Target, a YlxR domain-containing protein from Bacillota: MKQKKIPLRMCLGCKEMKPKRELIRVVKNNEGEISIDLVGKKPGRGAYICRSADCLEQAIKAKRLEKAFETTIDMDIYNILKNQLEENDE

Starting nanobody, numbered sequentially along its chain: QVQLQESGGGLVQAGGSLRLSCTTSGRTRIIFYLSWFRQAPGEEREFVGAISRYGGNTYYADSVKGRFTISRDNAKNTFYLQMNSLKTEDTAVYYCAARDTYPPPGRLSKSDYWGQGTQVTVSS

The two are predicted to dock like this:
């Protein structure tokens, strides 16, 4: 029996390819607005980070969202991402 | 979907103080900014101020700077507008609002979710 393939995306923190469902998607739309895409269906340019404090810290340190979106990123975006990683966010 | 509900409006004498509250519910974890707006009769809705959901950035319209303070309690999903030194010109329906996108700097006058409004009346 064939197992379905799961789409992979690269985490901006660890730079490893991961199943898309294990990642947080951040989206920049064509008006330059940035949002957190919990379902994966928002239109725009997507960037992905593991649900891991280590990966988030690496992405912050290396300014990888700024590079991916070609814009400056306020700490407010990173603070929301940190709050998505807390164990009691469920 | 984010729901917002204002409370704390009422009648107050000029020079007095009043504190409005706004409780948020629903998908609040993705909210970037929490805002207050107001609308006097016959006027357009105007921006009063905003606070980032996280961090400490606050923003105020010039007409209220030094008199109004926005604060939040994320554990209660509630944010506040403390209004001091009230003037009759502050009479309006006050709306709380929330935004689930991060706009470019300087574009805080838009919001995605709105409360129903609470009346503030400042008498002389």

All structures and effects here are computed rather than measured, each outcome reflecting how a predicted interface is rated.

## Design 1

In the variant with binder substitutions R29→G, G55→S and Y102→Q, predicted recognition of the target is poorer. In the starting nanobody, R29 (CDR1) contacts target Q84 and D89, G55 (CDR2) grazes target N79, and Y102 (CDR3) lies against target I34, D74 and I77. The variant cannot be placed reliably, so contacts do not explain the loss. The starting nanobody remains the parent sequence.

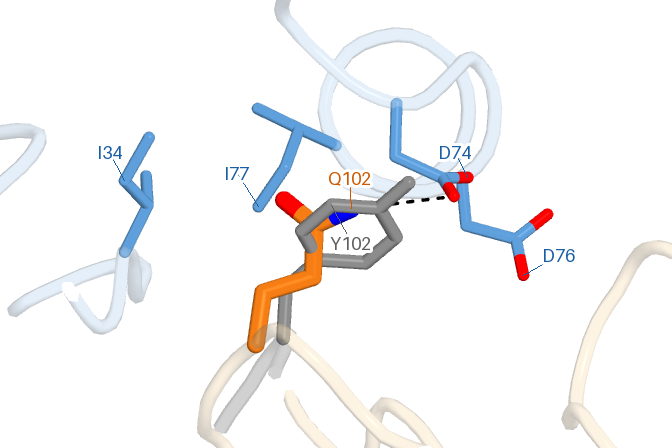
Y102→Q, old side chain in gray and new in orange, with target I34, D74, D76 and I77 in blue. Dashes in these pictures mark polar contacts in a single prediction; a bond that most other predictions lack is treated as absent in the text.

## Design 2

Once R29→G, D100→E and Y102→Q are introduced, the nanobody is predicted to bind more tightly. In CDR3, the longer E100 forms a salt bridge with target K42 that D100 lacked. Q102 keeps the backbone pairing with target I34, adds packing against I73 and hydrogen-bonds to the target backbone at T72 and D74. G29 retains the main-chain bond to target Q84, which needs no side chain. This becomes the parent sequence.

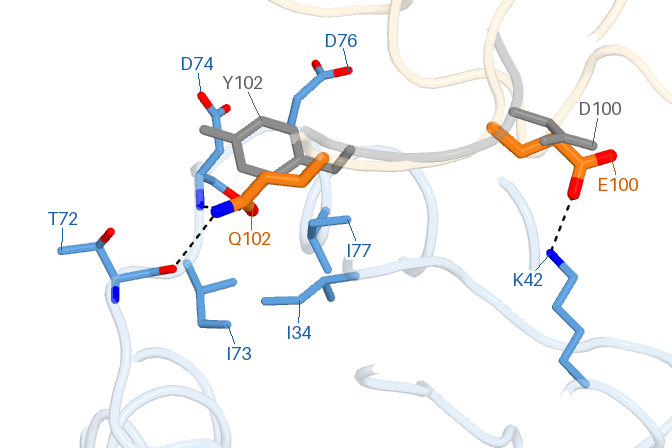
Y102→Q and D100→E, with target I34, K42, T72, I73 and D74.

## Design 3

G55→S likely favors complex formation. Serine keeps the backbone hydrogen bond to target D76 and adds another through its hydroxyl, while binder R53 and Y54 also gain contacts with D76. A small donor seems to suit this helical aspartate, and S55 joins the parent sequence. Only E100 separates this design from design 1, so the glutamate matters in this background.

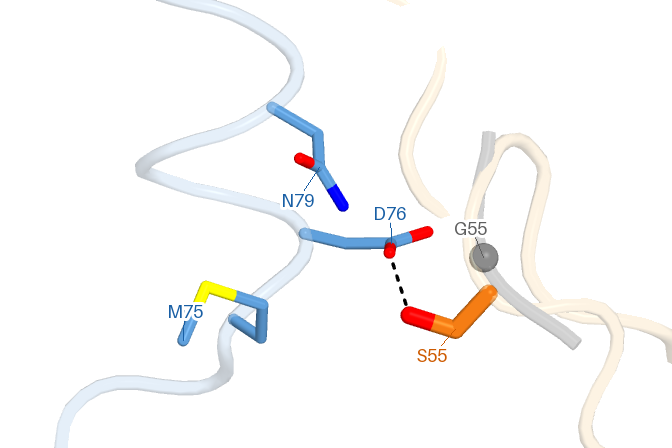
G55→S, with target M75, D76 and N79.

## Design 4

Carrying S52→T, T101→A and P103→G, the binder is expected to attach more firmly. Local contacts hardly explain why: T52 in CDR2 still only brushes target D76, A101 keeps target E33 but loses S35, and G103 makes no lasting contact. Elsewhere, CDR1 regains contacts with target I36, I80 and Q84, while CDR3 loses salt bridges to target E31 and E33. Smaller CDR3 residues may let the binder settle differently. All three substitutions enter the parent sequence.

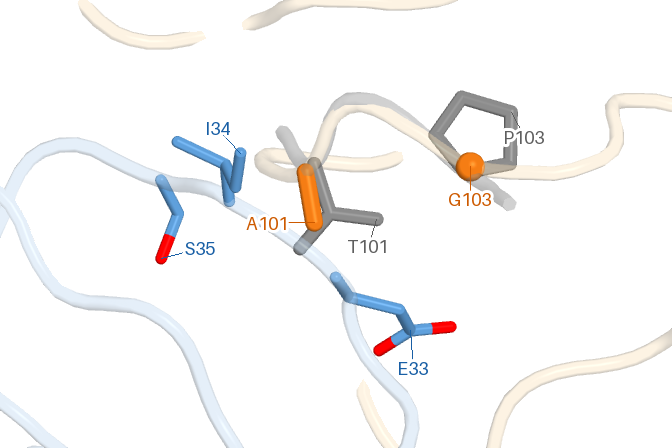
T101→A and P103→G, with target E33, I34 and S35.

## Design 5

Modelled binding after T52→I, Y54→R and S55→D is far worse than that of the parent sequence, which is kept. No dependable complex emerges. Y54 had rested on target N79, I80 and N83, and S55 had bonded to target D76 and N79. Losing the ring and placing an acid beside D76 are both plausible costs.

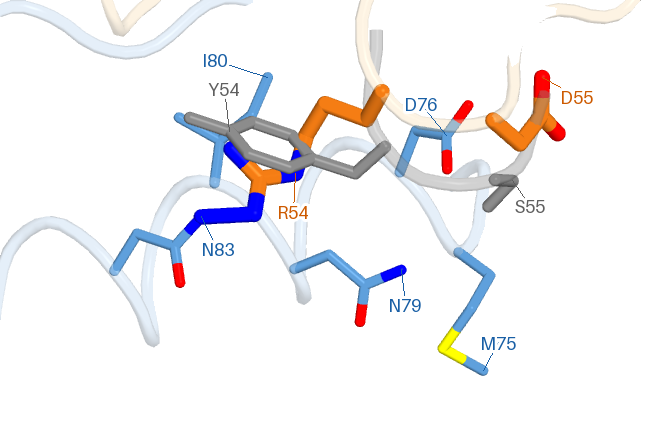
Y54→R and S55→D, with target D76, N79, I80 and N83.

## Design 6

With I30→N, R53→W and Q102→Y, computed recognition is much poorer. Polar N30 trades packing on target I36, L38 and I80 for a hydrogen bond to Q84. W53 loses the backbone bond to target D76, and Y102 gives up target T72 and I73. All three loops lose contacts, so no single substitution can be blamed.

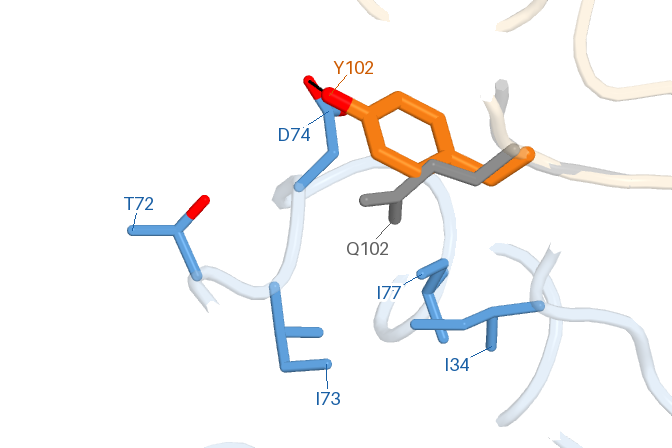
Q102→Y, with target I34, T72, I73, D74 and I77.

## Design 7

Once I30→N, E100→D and S109→K are introduced, predicted binding is neither tighter nor weaker. N30 loses target I36 and L38, while D100 now manages the salt bridge to target K42. K109 in CDR3 pairs with the acidic target residues E31 and E33, perhaps offsetting the lost hydrophobic packing. The parent sequence is unchanged.

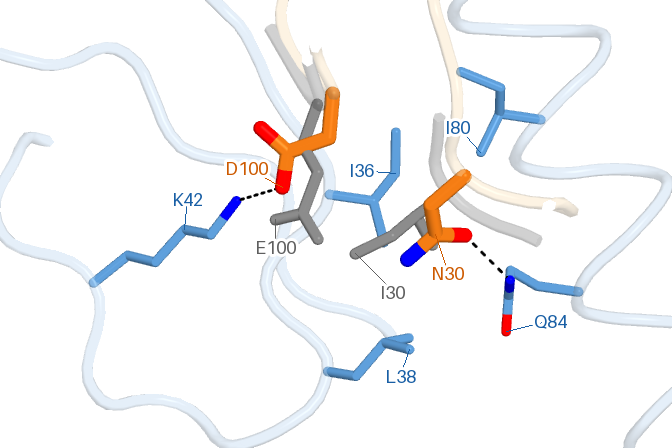
I30→N and E100→D, with target I36, L38, K42, I80 and Q84.

## Design 8

Together, R27→T, G29→D and Y54→L likely leave complex formation about the same. T27 in CDR1 lets go of target L38, and D29 bonds to target Q84 but sits near the like-charged E87. L54 loses tyrosine's hydrogen bonds yet still covers target N79 and I80, suggesting that nonpolar packing is the main job here. None is carried forward.

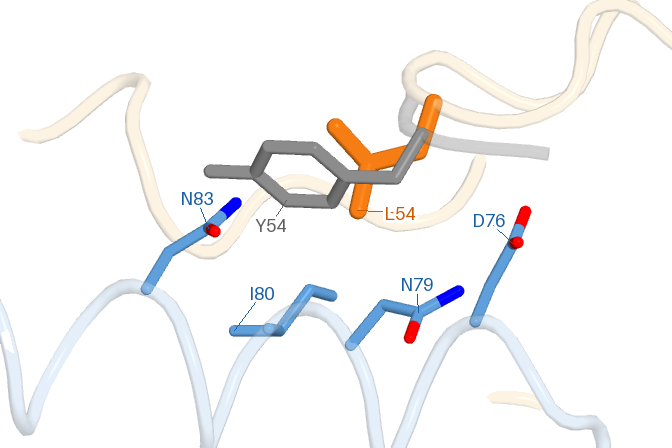
Y54→L, with target D76, N79, I80 and N83.

## Design 9

Carrying A101→V, the binder is predicted to attach less firmly. Valine touches target S35 as well as E33, as threonine once did, and binder G29 loses its bond to target Q84. A branched side chain against this target strand may shift the binder enough to disturb CDR1. Alanine stays.

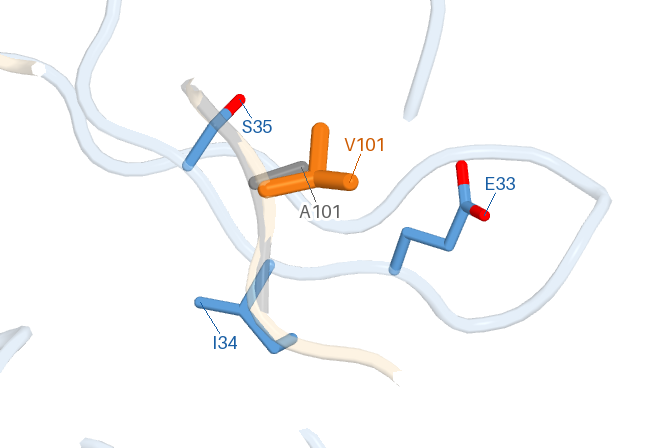
A101→V, with target E33, I34 and S35.

## Design 10

Computed binding after I30→F, Y54→R and S55→E is worse than that of the parent sequence. F30 keeps most of isoleucine's packing. R54 forms a salt bridge with target D76 but leaves N79, I80 and N83, and E55 loses all of serine's hydrogen bonds. The new charge pair apparently does not repay these losses along the target helix.

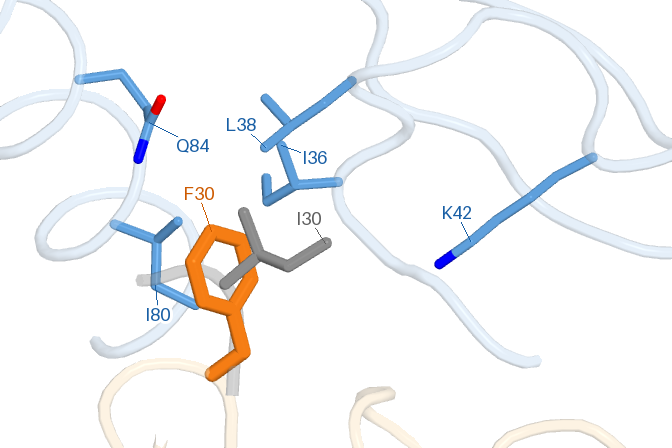
I30→F, with target I36, L38, I80 and Q84.

## Design 11

In the variant with T52→S, E100→D and Q102→Y, predicted recognition is far poorer. S52 remains marginal to the interface, and D100 holds on to target K42. Y102 loses target T72 and I73, while binder R53 and Y54 lose their backbone bonds to target D76. Weakened anchoring of both CDR2 and CDR3 may account for the drop.

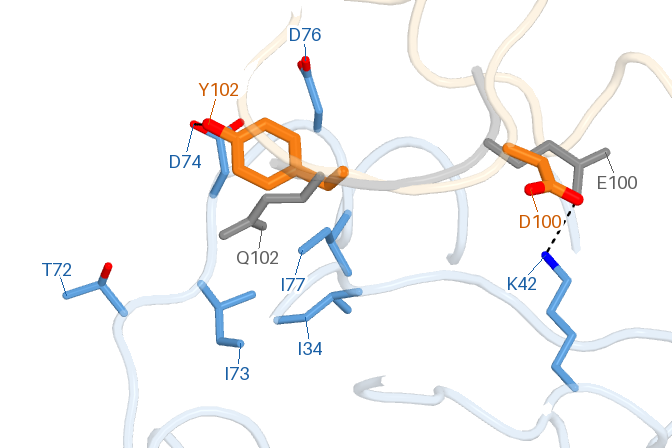
Q102→Y and E100→D, with target I34, K42, T72, I73 and D74.

## Design 12

Once T52→Y is introduced, the nanobody becomes a much weaker binder in the prediction. The ring only skims target D74 and D76, while binder R53 and S55 each lose a hydrogen bond to D76 and binder G29 loses target Q84. Bulk here probably displaces the neighbouring CDR2 residues, so even a position with little direct contact can matter.

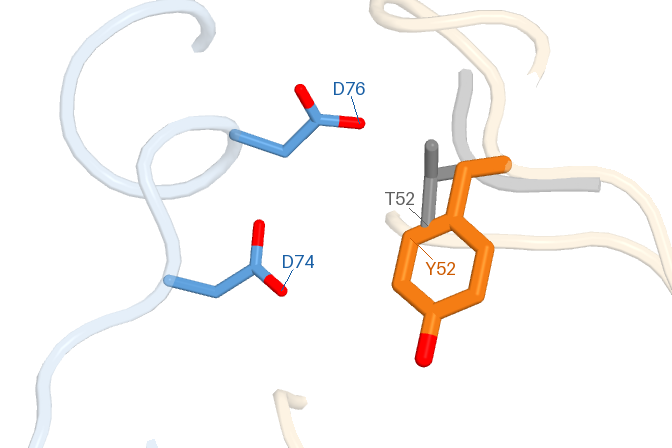
T52→Y, with target D74 and D76.

## Design 13

I30→Y, T52→F and Q102→D likely disfavor complex formation strongly. The binder's placement is too uncertain to read new contacts. F52 repeats the aromatic bulk of design 12, and D102 would bring a shorter, negative side chain close to target D74, but neither cause is isolated.

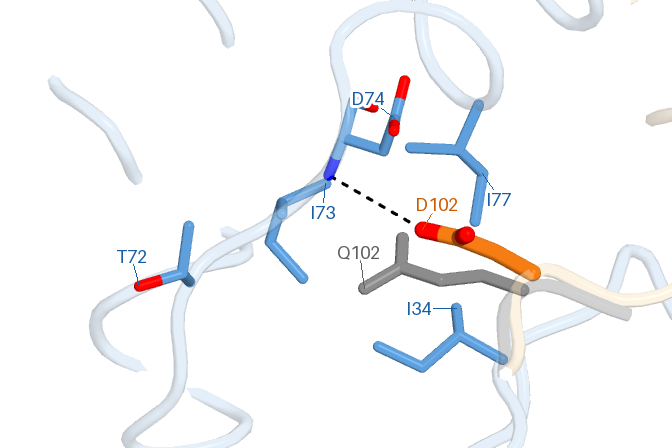
Q102→D, with target I34, T72, I73, D74 and I77.

## Design 14

Carrying Y54→K, E100→D and A101→K, the binder is expected to attach far less firmly. No trustworthy arrangement is found. Since D100 is tolerated in design 7, suspicion falls on the lysines: one replaces the ring lying on the target helix, and the other adds bulk beside target E33, where even valine is unfavorable.

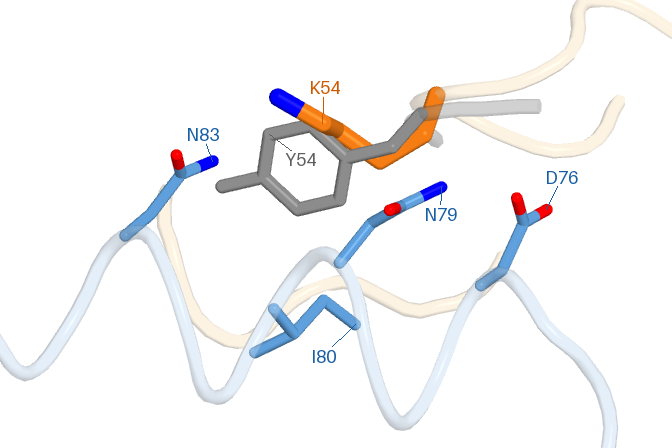
Y54→K, with target D76, N79, I80 and N83.

## Design 15

Predicted binding after I30→Y, S55→R and Q102→R is far worse than that of the parent sequence. There is no reliable complex to explain it. Arginines might seem to complement target D76 and D74, but they replace shorter, neutral residues whose hydrogen bonds probably depend on a close fit.

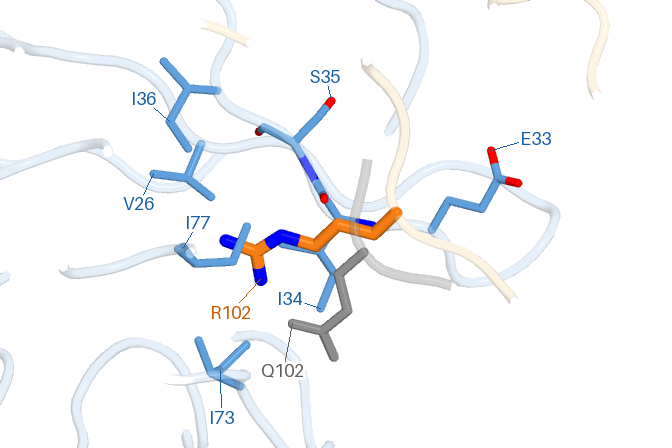
Q102→R laid onto the earlier design's pose, with target E33, I34, I36, I73 and I77.

## Design 16

With Q102→Y alone, modelled recognition is poorer. Tyrosine preserves the backbone pairing with target I34 and still leans on D74 and I77, but loses packing against I34 and I73 and the bonds to the target backbone at T72 and D74. This reversion isolates glutamine's benefit, which plausibly comes from an amide able to both donate and accept hydrogen bonds.

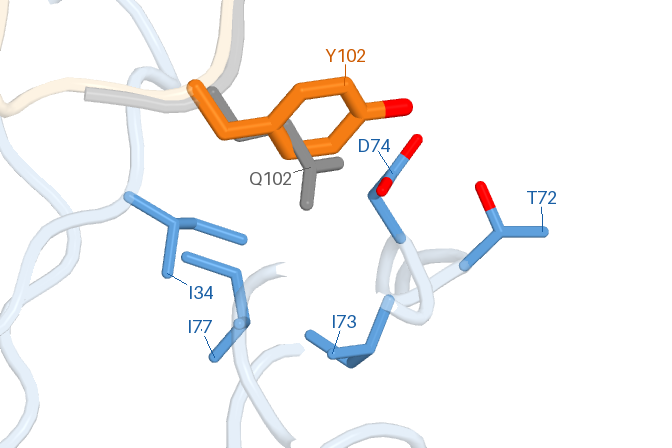
Q102→Y, with target I34, T72, I73, D74 and I77.

## Design 17

Once G29→E, R53→N and Q102→R are introduced, the nanobody is predicted to bind much more weakly. E29 and N53 lose the backbone bonds to target Q84 and D76, respectively. R102 gains a salt bridge to target D74 but leaves T72, I73 and I77. As in design 10, a new charge pair does not appear to make up for lost packing and hydrogen bonds.

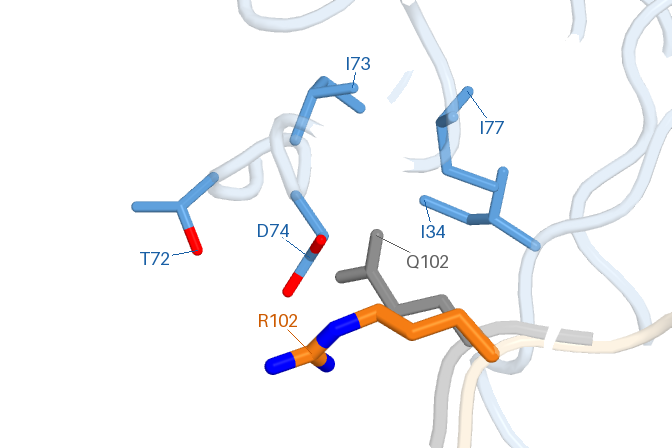
Q102→R, with target I34, T72, I73, D74 and I77.

## Overall result

Design 4 is the best, with a confidently modelled interface and far better predicted binding than the start. It carries R29→G, S52→T, G55→S, D100→E, T101→A, Y102→Q and P103→G.

Final sequence: QVQLQESGGGLVQAGGSLRLSCTTSGRTGIIFYLSWFRQAPGEEREFVGAITRYSGNTYYADSVKGRFTISRDNAKNTFYLQMNSLKTEDTAVYYCAAREAQGPPGRLSKSDYWGQGTQVTVSS

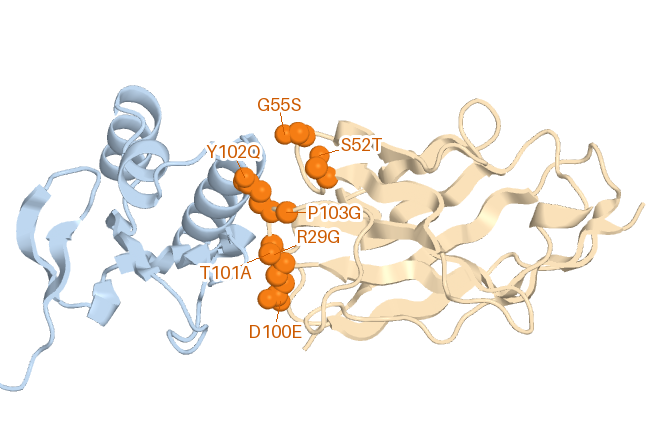
The final complex, target in pale blue and binder in pale orange, with side chains that differ from the start as orange spheres.

## What the predictions favor

In CDR3, the predictions favor glutamine at 102, pairing with the target strand at I34 and bonding to the backbone of T72 and D74. Beside it, they favor a small alanine at 101 and an acid at 100 that reaches target K42, which glutamate does more consistently than aspartate.

In CDR2, they favor hydrogen bonds around target D76, supplied by S55 and the backbone of binder residues 53 to 55. Position 52 is best kept small, while 54 needs a side chain that covers target N79 and I80, such as tyrosine or possibly leucine. In CDR1, hydrophobic I30 and F32 cover target I36, L38, I77 and I80, although F32 is never varied.

The predictions argue against tyrosine at binder positions 52 and 102 and valine at 101. Charged residues at 54, 55 and 102 also look unfavorable despite the target's nearby acids, though that evidence comes only from combined substitutions.